A three-helix minibinder against a Methanospirillum DUF86 protein

A histidine stands out at one end of this site, on a helical surface where charged side chains surround a small hydrophobic patch. The target is a DUF86 domain-containing protein from Methanospirillum, possibly just one domain of it, and the binder has 67 residues. All the structures and binding outcomes here come from computation, and none has been measured.

Target sequence: MRSWILYLHDINEAISLISEFIDDLTLEEFSHDKKTMSAVRDQIMIIGEAVNHLPNEILSEYPGIPWRDIVGMRNVLVHSYFRTDPELLFLVATERLVSLSPIIISMISKYSP

Starting binder: SDEDSVETRYLKLKFKDAPDPKEPGEELLDLMDILSEEEMDEFFDEMDEVRTIEEFRELVRKFRARQ

The two are predicted to dock like this:
């Protein structure tokens, strides 16, 4: 078994949890829900960390995926945490990560034993 | 546009009347590739005092010069 495949599962699970945590919330509702914001932020950090464990060979096979931006968004959210903007967090969670899910699922299918 | 990077959106939110910061967003992404976690903490702490794109670029230059 290729150990880095577990990080793909971590990414997929984190995206699924973010979707569950946000559910039907509007930006306004999300902005007043500090528990949900904290939970979503933690999952985004998990995604960025997991991407850092993927082999560069695998990343280069998917040049259409913005791997660098995914790590970058984790860096912004982690290090600018003092005043995490709810709009930025909501954008990442609802718009940027949704586009990853089908591709991550496809990668798991392709590389799983 | 819909395709703004997280870095560009962060800068747009911080400098709400600034011109489109797409190029500065790429400058931020490039800087973060070379900073340690500790240096990123320091950089973003100093960003709290930054008011303009020009000040942002000066701060980027300061941290790049430490290489």
């Amino acid at each position: 078994m290729r150990s880095w495949i577990l990080y793909l599962h971590d990414i997929n699970e984190a995206i699924s949890l973010i979707s569950e945590f946000i559910d039907d919330l509007t930006l306004e509702e999300f902005s007043h829900d500090k528990k949900t914001m904290s939970a979503v932020r933690d999952q985004i950090m998990i995604i960025g960390e997991a991407v850092n464990h993927l082999p560069n060979e695998i990343l280069s096979e998917y040049p259409g995926i913005p791997w660098r931006d995914i790590v970058g968004m984790r860096n912004v959210l982690v290090h600018s945490y003092f005043r995490t903007d709810p709009e930025l967090l909501f954008l990442v969670a609802t718009e940027r990560l949704v586009s990853l899910s089908p591709i991550i699922i496809s990668m798991i299918s392709k590389y799983s034993p | 546009s819909d395709e703004d990077s997280v870095e560009t959106r962060y800068l747009k939110l911080k400098f709400k009347d600034a011109p489109d910061p797409k190029e500065p967003g790429e400058e931020l992404l490039d800087l973060m590739d070379i900073l340690s976690e500790e240096e990123m903490d320091e950089f973003f702490d100093e960003m709290d005092e930054v008011r303009t794109i020009e000040e942002f670029r000066e701060l980027v230059r300061k941290f790049r010069a430490r290489q």

In the starting model, the binder's first helix lies against the target's Met73, Val76 and Leu88. Its second helix faces Arg68, and its third runs past Arg74 and the histidine, His79. Each mutant is made from, and compared with, the best design so far, which I call the template.

We begin with D33E and M40W together. The binder's Asp33 forms a salt bridge with the target's Arg68, and Met40 rests against Asn75 and His79. The prediction places this mutant far below the template. No reliable pose emerges, so there are no new contacts to inspect. A rigid indole may not fit where methionine did, but the longer acid could also be responsible.

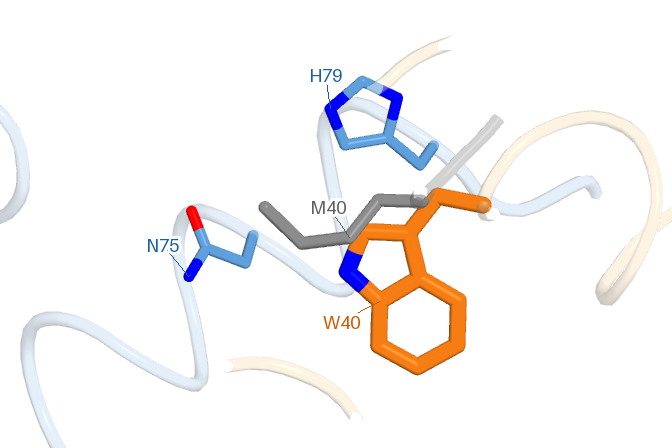
M40W near the target's Asn75 and His79, with the old side chain gray, the new one orange and target residues blue. Each close-up shows one of several predicted models, with close polar atoms joined by dashes; the discussion ignores those that don't recur across predictions.

E7N alters a glutamate in the binder's first helix that lies against the target's Gly72, close to the like-charged Asp69. The modelled hold on the target becomes looser. Asn7 only grazes Asp69, Gly72 and Val76, and the binder's Met32 loses Val76. Removing a repulsion sounds helpful, but the longer side chain's packing over the glycine probably matters more.

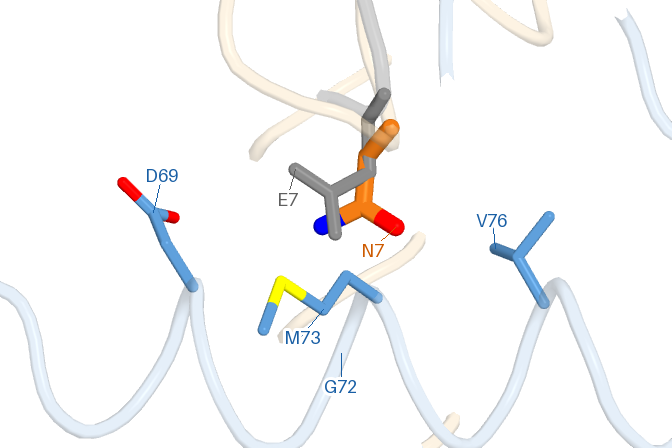
E7N with the target's Asp69, Gly72, Met73 and Val76.

M40L and F44L put leucines in the binder's third helix, where Met40 contacts the target's Asn75 and His79, and Phe44 covers Val76, His79 and Ser80. The result is a large loss of predicted affinity, with no dependable pose. Leucine has neither methionine's reach nor phenylalanine's flat face, so hydrophobicity alone may be insufficient, though we cannot separate the two mutations.

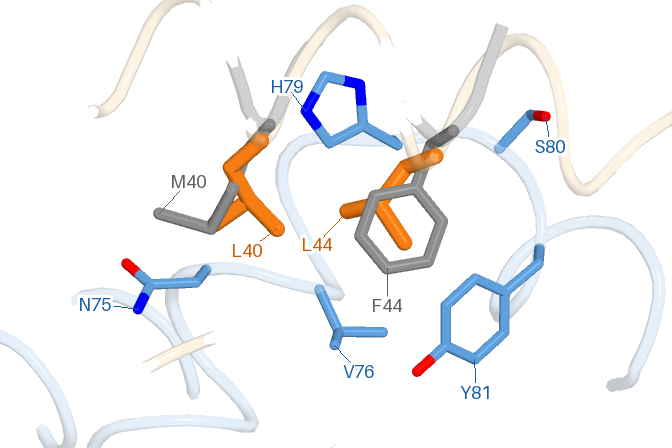
M40L and F44L with the target's Asn75, Val76, His79, Ser80 and Tyr81.

E37R reverses the charge of the binder's Glu37, which pairs with the target's Arg74 and both hydrogen-bonds to and leans on His79. The mutant comes out below the template in the calculation. Arg37 keeps none of those interactions and puts positive charge beside Arg74, a likely reason for the drop. The binder's Asp41 gains packing against His79, but Met32 loses Asn75 and Phe44 loses Ser80.

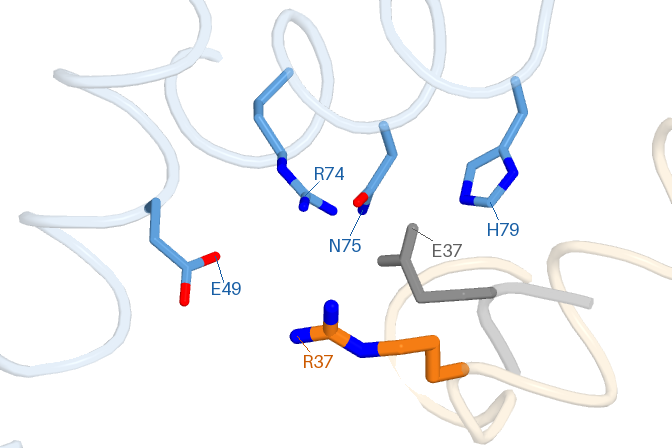
E37R with the target's Glu49, Arg74, Asn75 and His79.

D30F replaces the binder's Asp30, another salt-bridge partner of the target's Arg68. The predicted grip is much weaker, and the model cannot settle on a pose. Phenylalanine can stack against arginine in some settings, but this position appears to need the carboxylate.

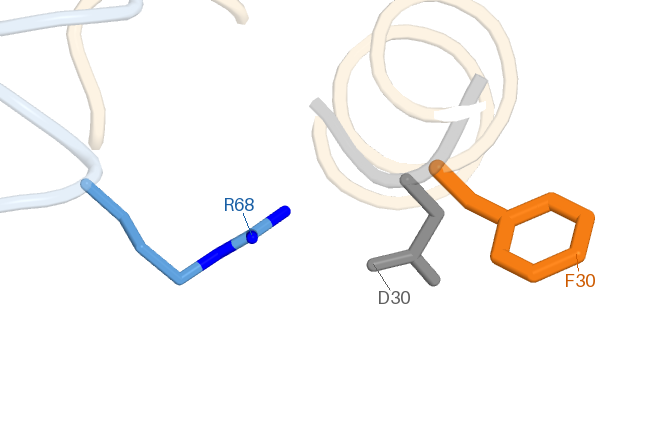
D30F with the target's Arg68.

Next come E7F and F44G. The binder's Glu7 sits over the target's Gly72, and Phe44 over Val76, His79 and Ser80. Predicted affinity falls sharply. Phe7 does contact Gly72, Met73 and Val76, but Gly44 scarcely reaches Ser80, and the binder shifts, taking its Tyr10 off Val76 and Met32 off Gly72 and Asn75. Losing the ring at 44 is a plausible cause, although the new ring at 7 could also displace the binder.

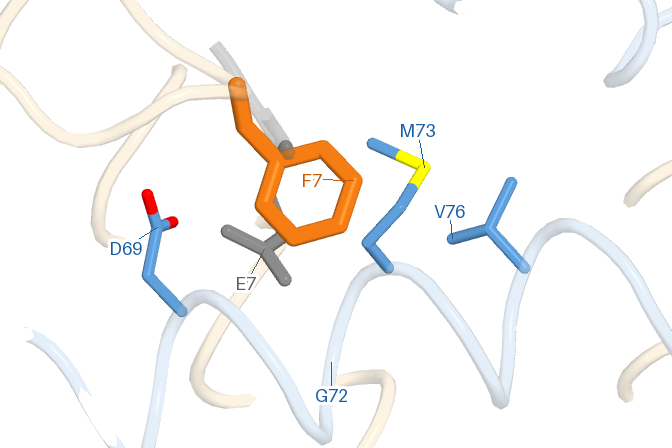
E7F with the target's Asp69, Gly72, Met73 and Val76.

E37S puts a small hydroxyl side chain in place of the binder glutamate that links the target's Arg74 and His79. The model ranks it below the template. Ser37 merely brushes His79, and both the salt bridge and the hydrogen bond are gone. Since serine brings no repulsion, this suggests that the glutamate's own interactions are worth something.

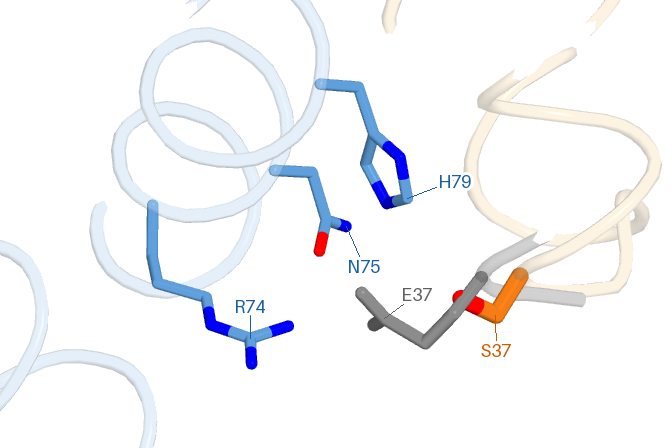
E37S with the target's Arg74, Asn75 and His79.

D48E lengthens an acid farther along the binder's third helix, where Asp48 makes only glancing contact with the target's Phe82. The computed hold is tighter. Glu48 now lies against Tyr81, so the extra methylene probably brings the side chain within reach of the surface at no cost in charge. This mutant becomes the template.

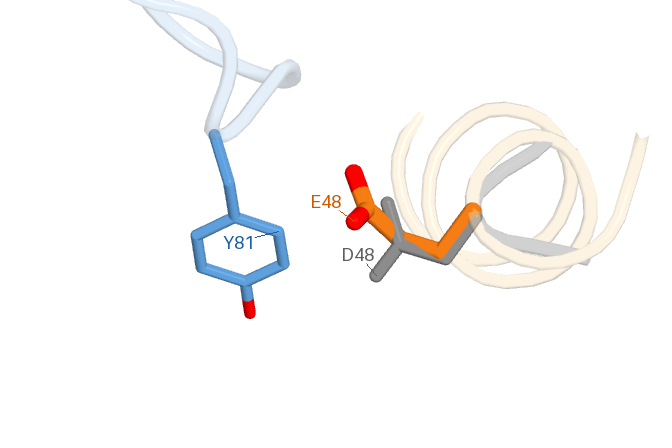
D48E with the target's Tyr81, the old binder superposed on the new pose.

D45E makes the same substitution at the binder's Asp45, which just skims the target's Tyr81. Predicted affinity is about unchanged. Glu45 finds no consistent partner, so extra length seems useful only where there is something to reach. The template keeps Asp45.

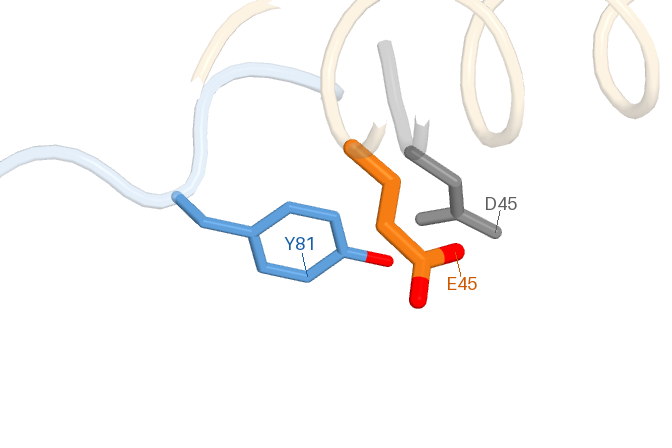
D45E with the target's Tyr81.

E37D shortens the binder acid that engages the target's Arg74 and His79. In the prediction it falls below the template. Asp37 retains the salt bridge and still touches His79, but the hydrogen bond disappears, as does the contact between the binder's Leu13 and the target's Phe82. Charge alone seems insufficient, with glutamate's length needed to serve both partners.

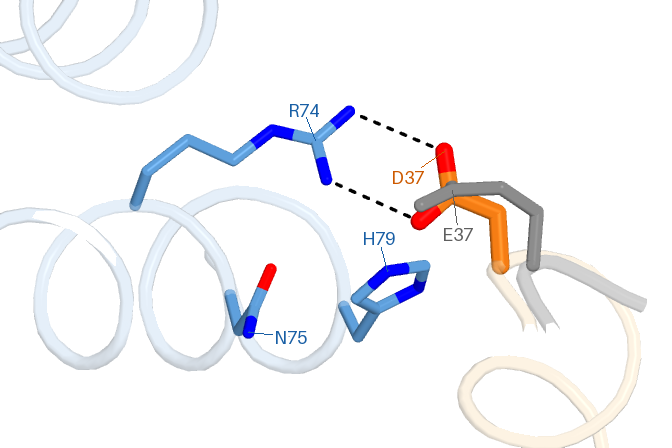
E37D with the target's Arg74, Asn75 and His79.

R9L and L13R exchange residue types a turn apart in the binder's first helix. In the current template, Arg9 pairs with the target's Asp85 and lies on Leu88, while Leu13 contacts Phe82 and Asp85. The modelled grip strengthens. Leu9 nestles against Leu88 and Leu91, and Arg13 forms salt bridges with Asp85 and Glu87 while keeping the Phe82 contact. Each side chain now seems better matched to its surroundings, though neither is tested alone. Both are carried forward.

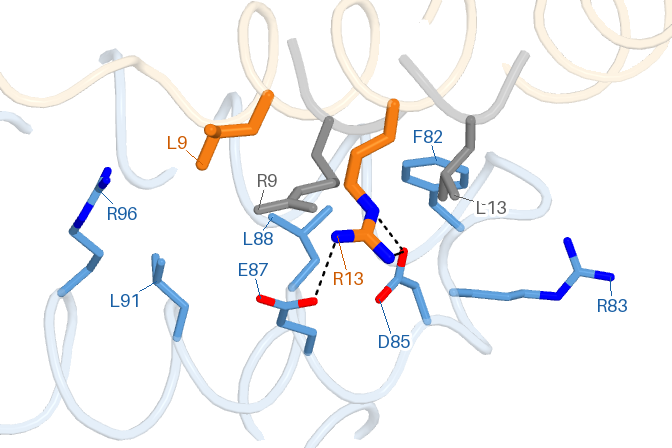
R9L and L13R with the target's Phe82, Asp85, Glu87, Leu88 and Leu91.

L29S and M32L fall in the binder's second helix. Leu29 leans on the target's Arg68, and Met32 spreads across Gly72, Asn75 and Val76. The pair brings a gain in predicted affinity. Ser29 has a backbone hydrogen bond to Arg68, while Leu32 only grazes Asn75 and Val76. Elsewhere, the binder's Glu7 picks up Val76 and Glu48 picks up Arg83, but Tyr10 loses Ser80 and Phe82, and Arg13 also leaves Phe82. These mixed contacts do not clearly explain the gain. Both mutations join the template.

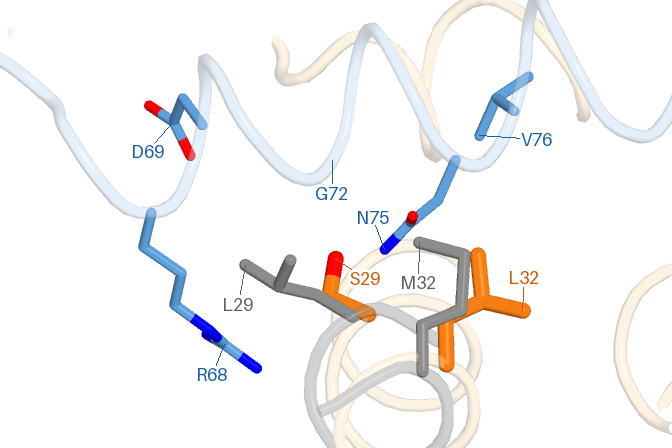
L29S and M32L with the target's Arg68, Asp69, Gly72, Asn75 and Val76.

E7D and D41E shorten one binder acid and lengthen another. Glu7 now rests on the target's Gly72 and Val76, and Asp41 hydrogen-bonds to His79. The calculation puts this mutant well below the template. Both replacements barely meet their former partners, and the binder's Val6 loses Leu88. The charges are unchanged, which points to geometry, at either position or both.

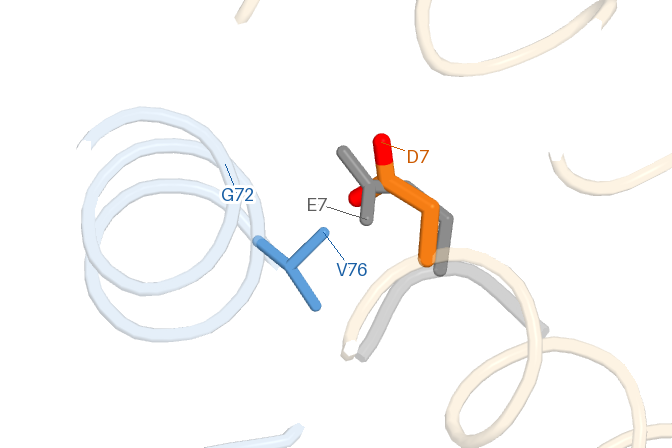
E7D with the target's Gly72 and Val76.

E37H and D41H replace the binder acids that hydrogen-bond to the target's His79. Glu37 also pairs with Arg74, despite lying near the target's Glu49. The predicted hold is far looser. His37 hardly touches His79, His41 has no stable contact, and the binder's Val6 again comes off Leu88. Imidazoles apparently make poor substitutes for this pair of carboxylates.

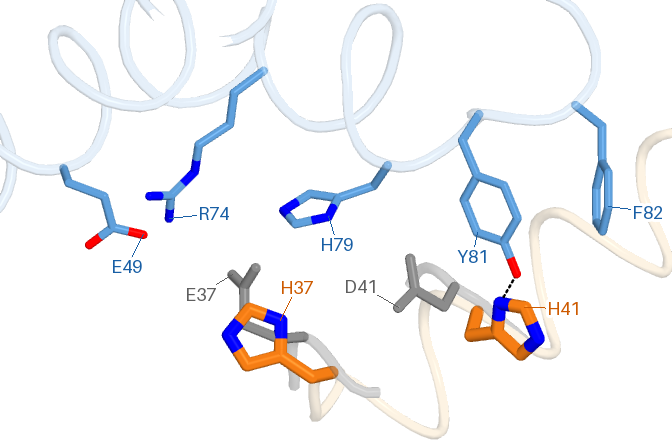
E37H and D41H with the target's Glu49, Arg74, His79, Tyr81 and Phe82.

D30A and M40H change the binder's Asp30, paired with the target's Arg68, and Met40, which lies along Asn75 and His79. Computed affinity drops steeply. Ala30 makes little contact with Arg68, and His40 keeps His79 but loses Asn75. The missing salt bridge fits what we saw with D30F, but the histidine may share responsibility.

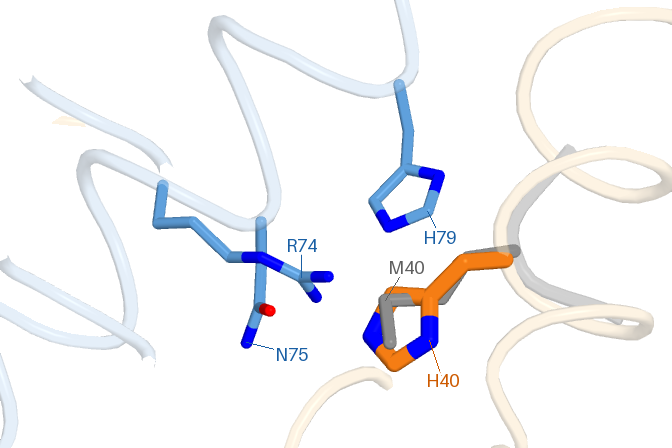
M40H with the target's Arg74, Asn75 and His79.

E37P puts proline in the binder's third helix, replacing the glutamate that ties into the target's Arg74 and His79. The model places it far below the template. Pro37 has only a faint contact with His79, and the binder's Val6 loses Leu88. Like the other replacements here, it cannot bond to both partners, and its constrained backbone may add a further cost.

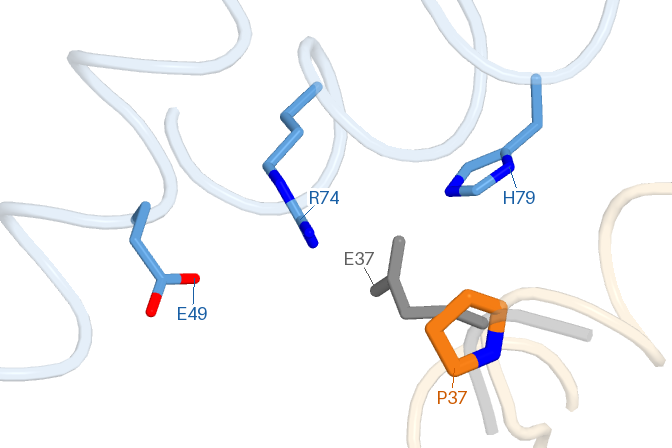
E37P with the target's Glu49, Arg74 and His79.

The best design overall carries R9L, L13R, L29S, M32L and D48E. It is predicted to bind far better than the start, and its interface is modelled with confidence.

Final binder: SDEDSVETLYLKRKFKDAPDPKEPGEELSDLLDILSEEEMDEFFDEMEEVRTIEEFRELVRKFRARQ

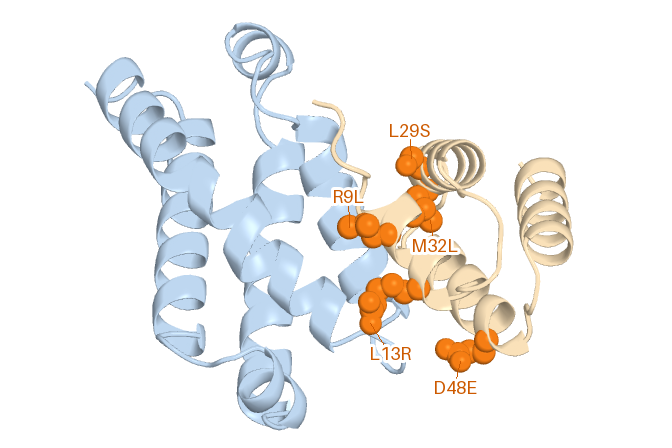
The final complex, with the target pale blue, the binder pale orange and the side chains that differ from the start as orange spheres.

The predictions favor a binder that meets this target's basic residues with acids of suitable length. The clearest case is glutamate at binder position 37, reaching both Arg74 and His79, with Asp41 also bonded to the histidine. The binder's Asp30 and Asp33 pair with the target's Arg68. Glutamate is preferred to aspartate at 48, where it pairs with Arg83 in the final model. At the binder's N terminus, Glu3 and the backbone of Asp4 engage Arg96, though neither is tested.

Nonpolar contact comes from the binder's Val6, Tyr10, Met40 and Phe44 and the stem of Glu7, which together cover the target's surface from Gly72 to Ser80, along with Leu88. The models favor leucine at 9 against Leu88 together with arginine at 13 facing Asp85 and Glu87. They also favor serine at 29 combined with leucine at 32, while position 45 takes either acid.

On these predictions, avoid shortening, neutralizing or reversing Glu37, removing the acid at 30, or shortening Glu7. Be wary of changing Met40, Asp41 or Phe44 as well: every mutant that does so fares far worse in the model, although each also carries a second mutation.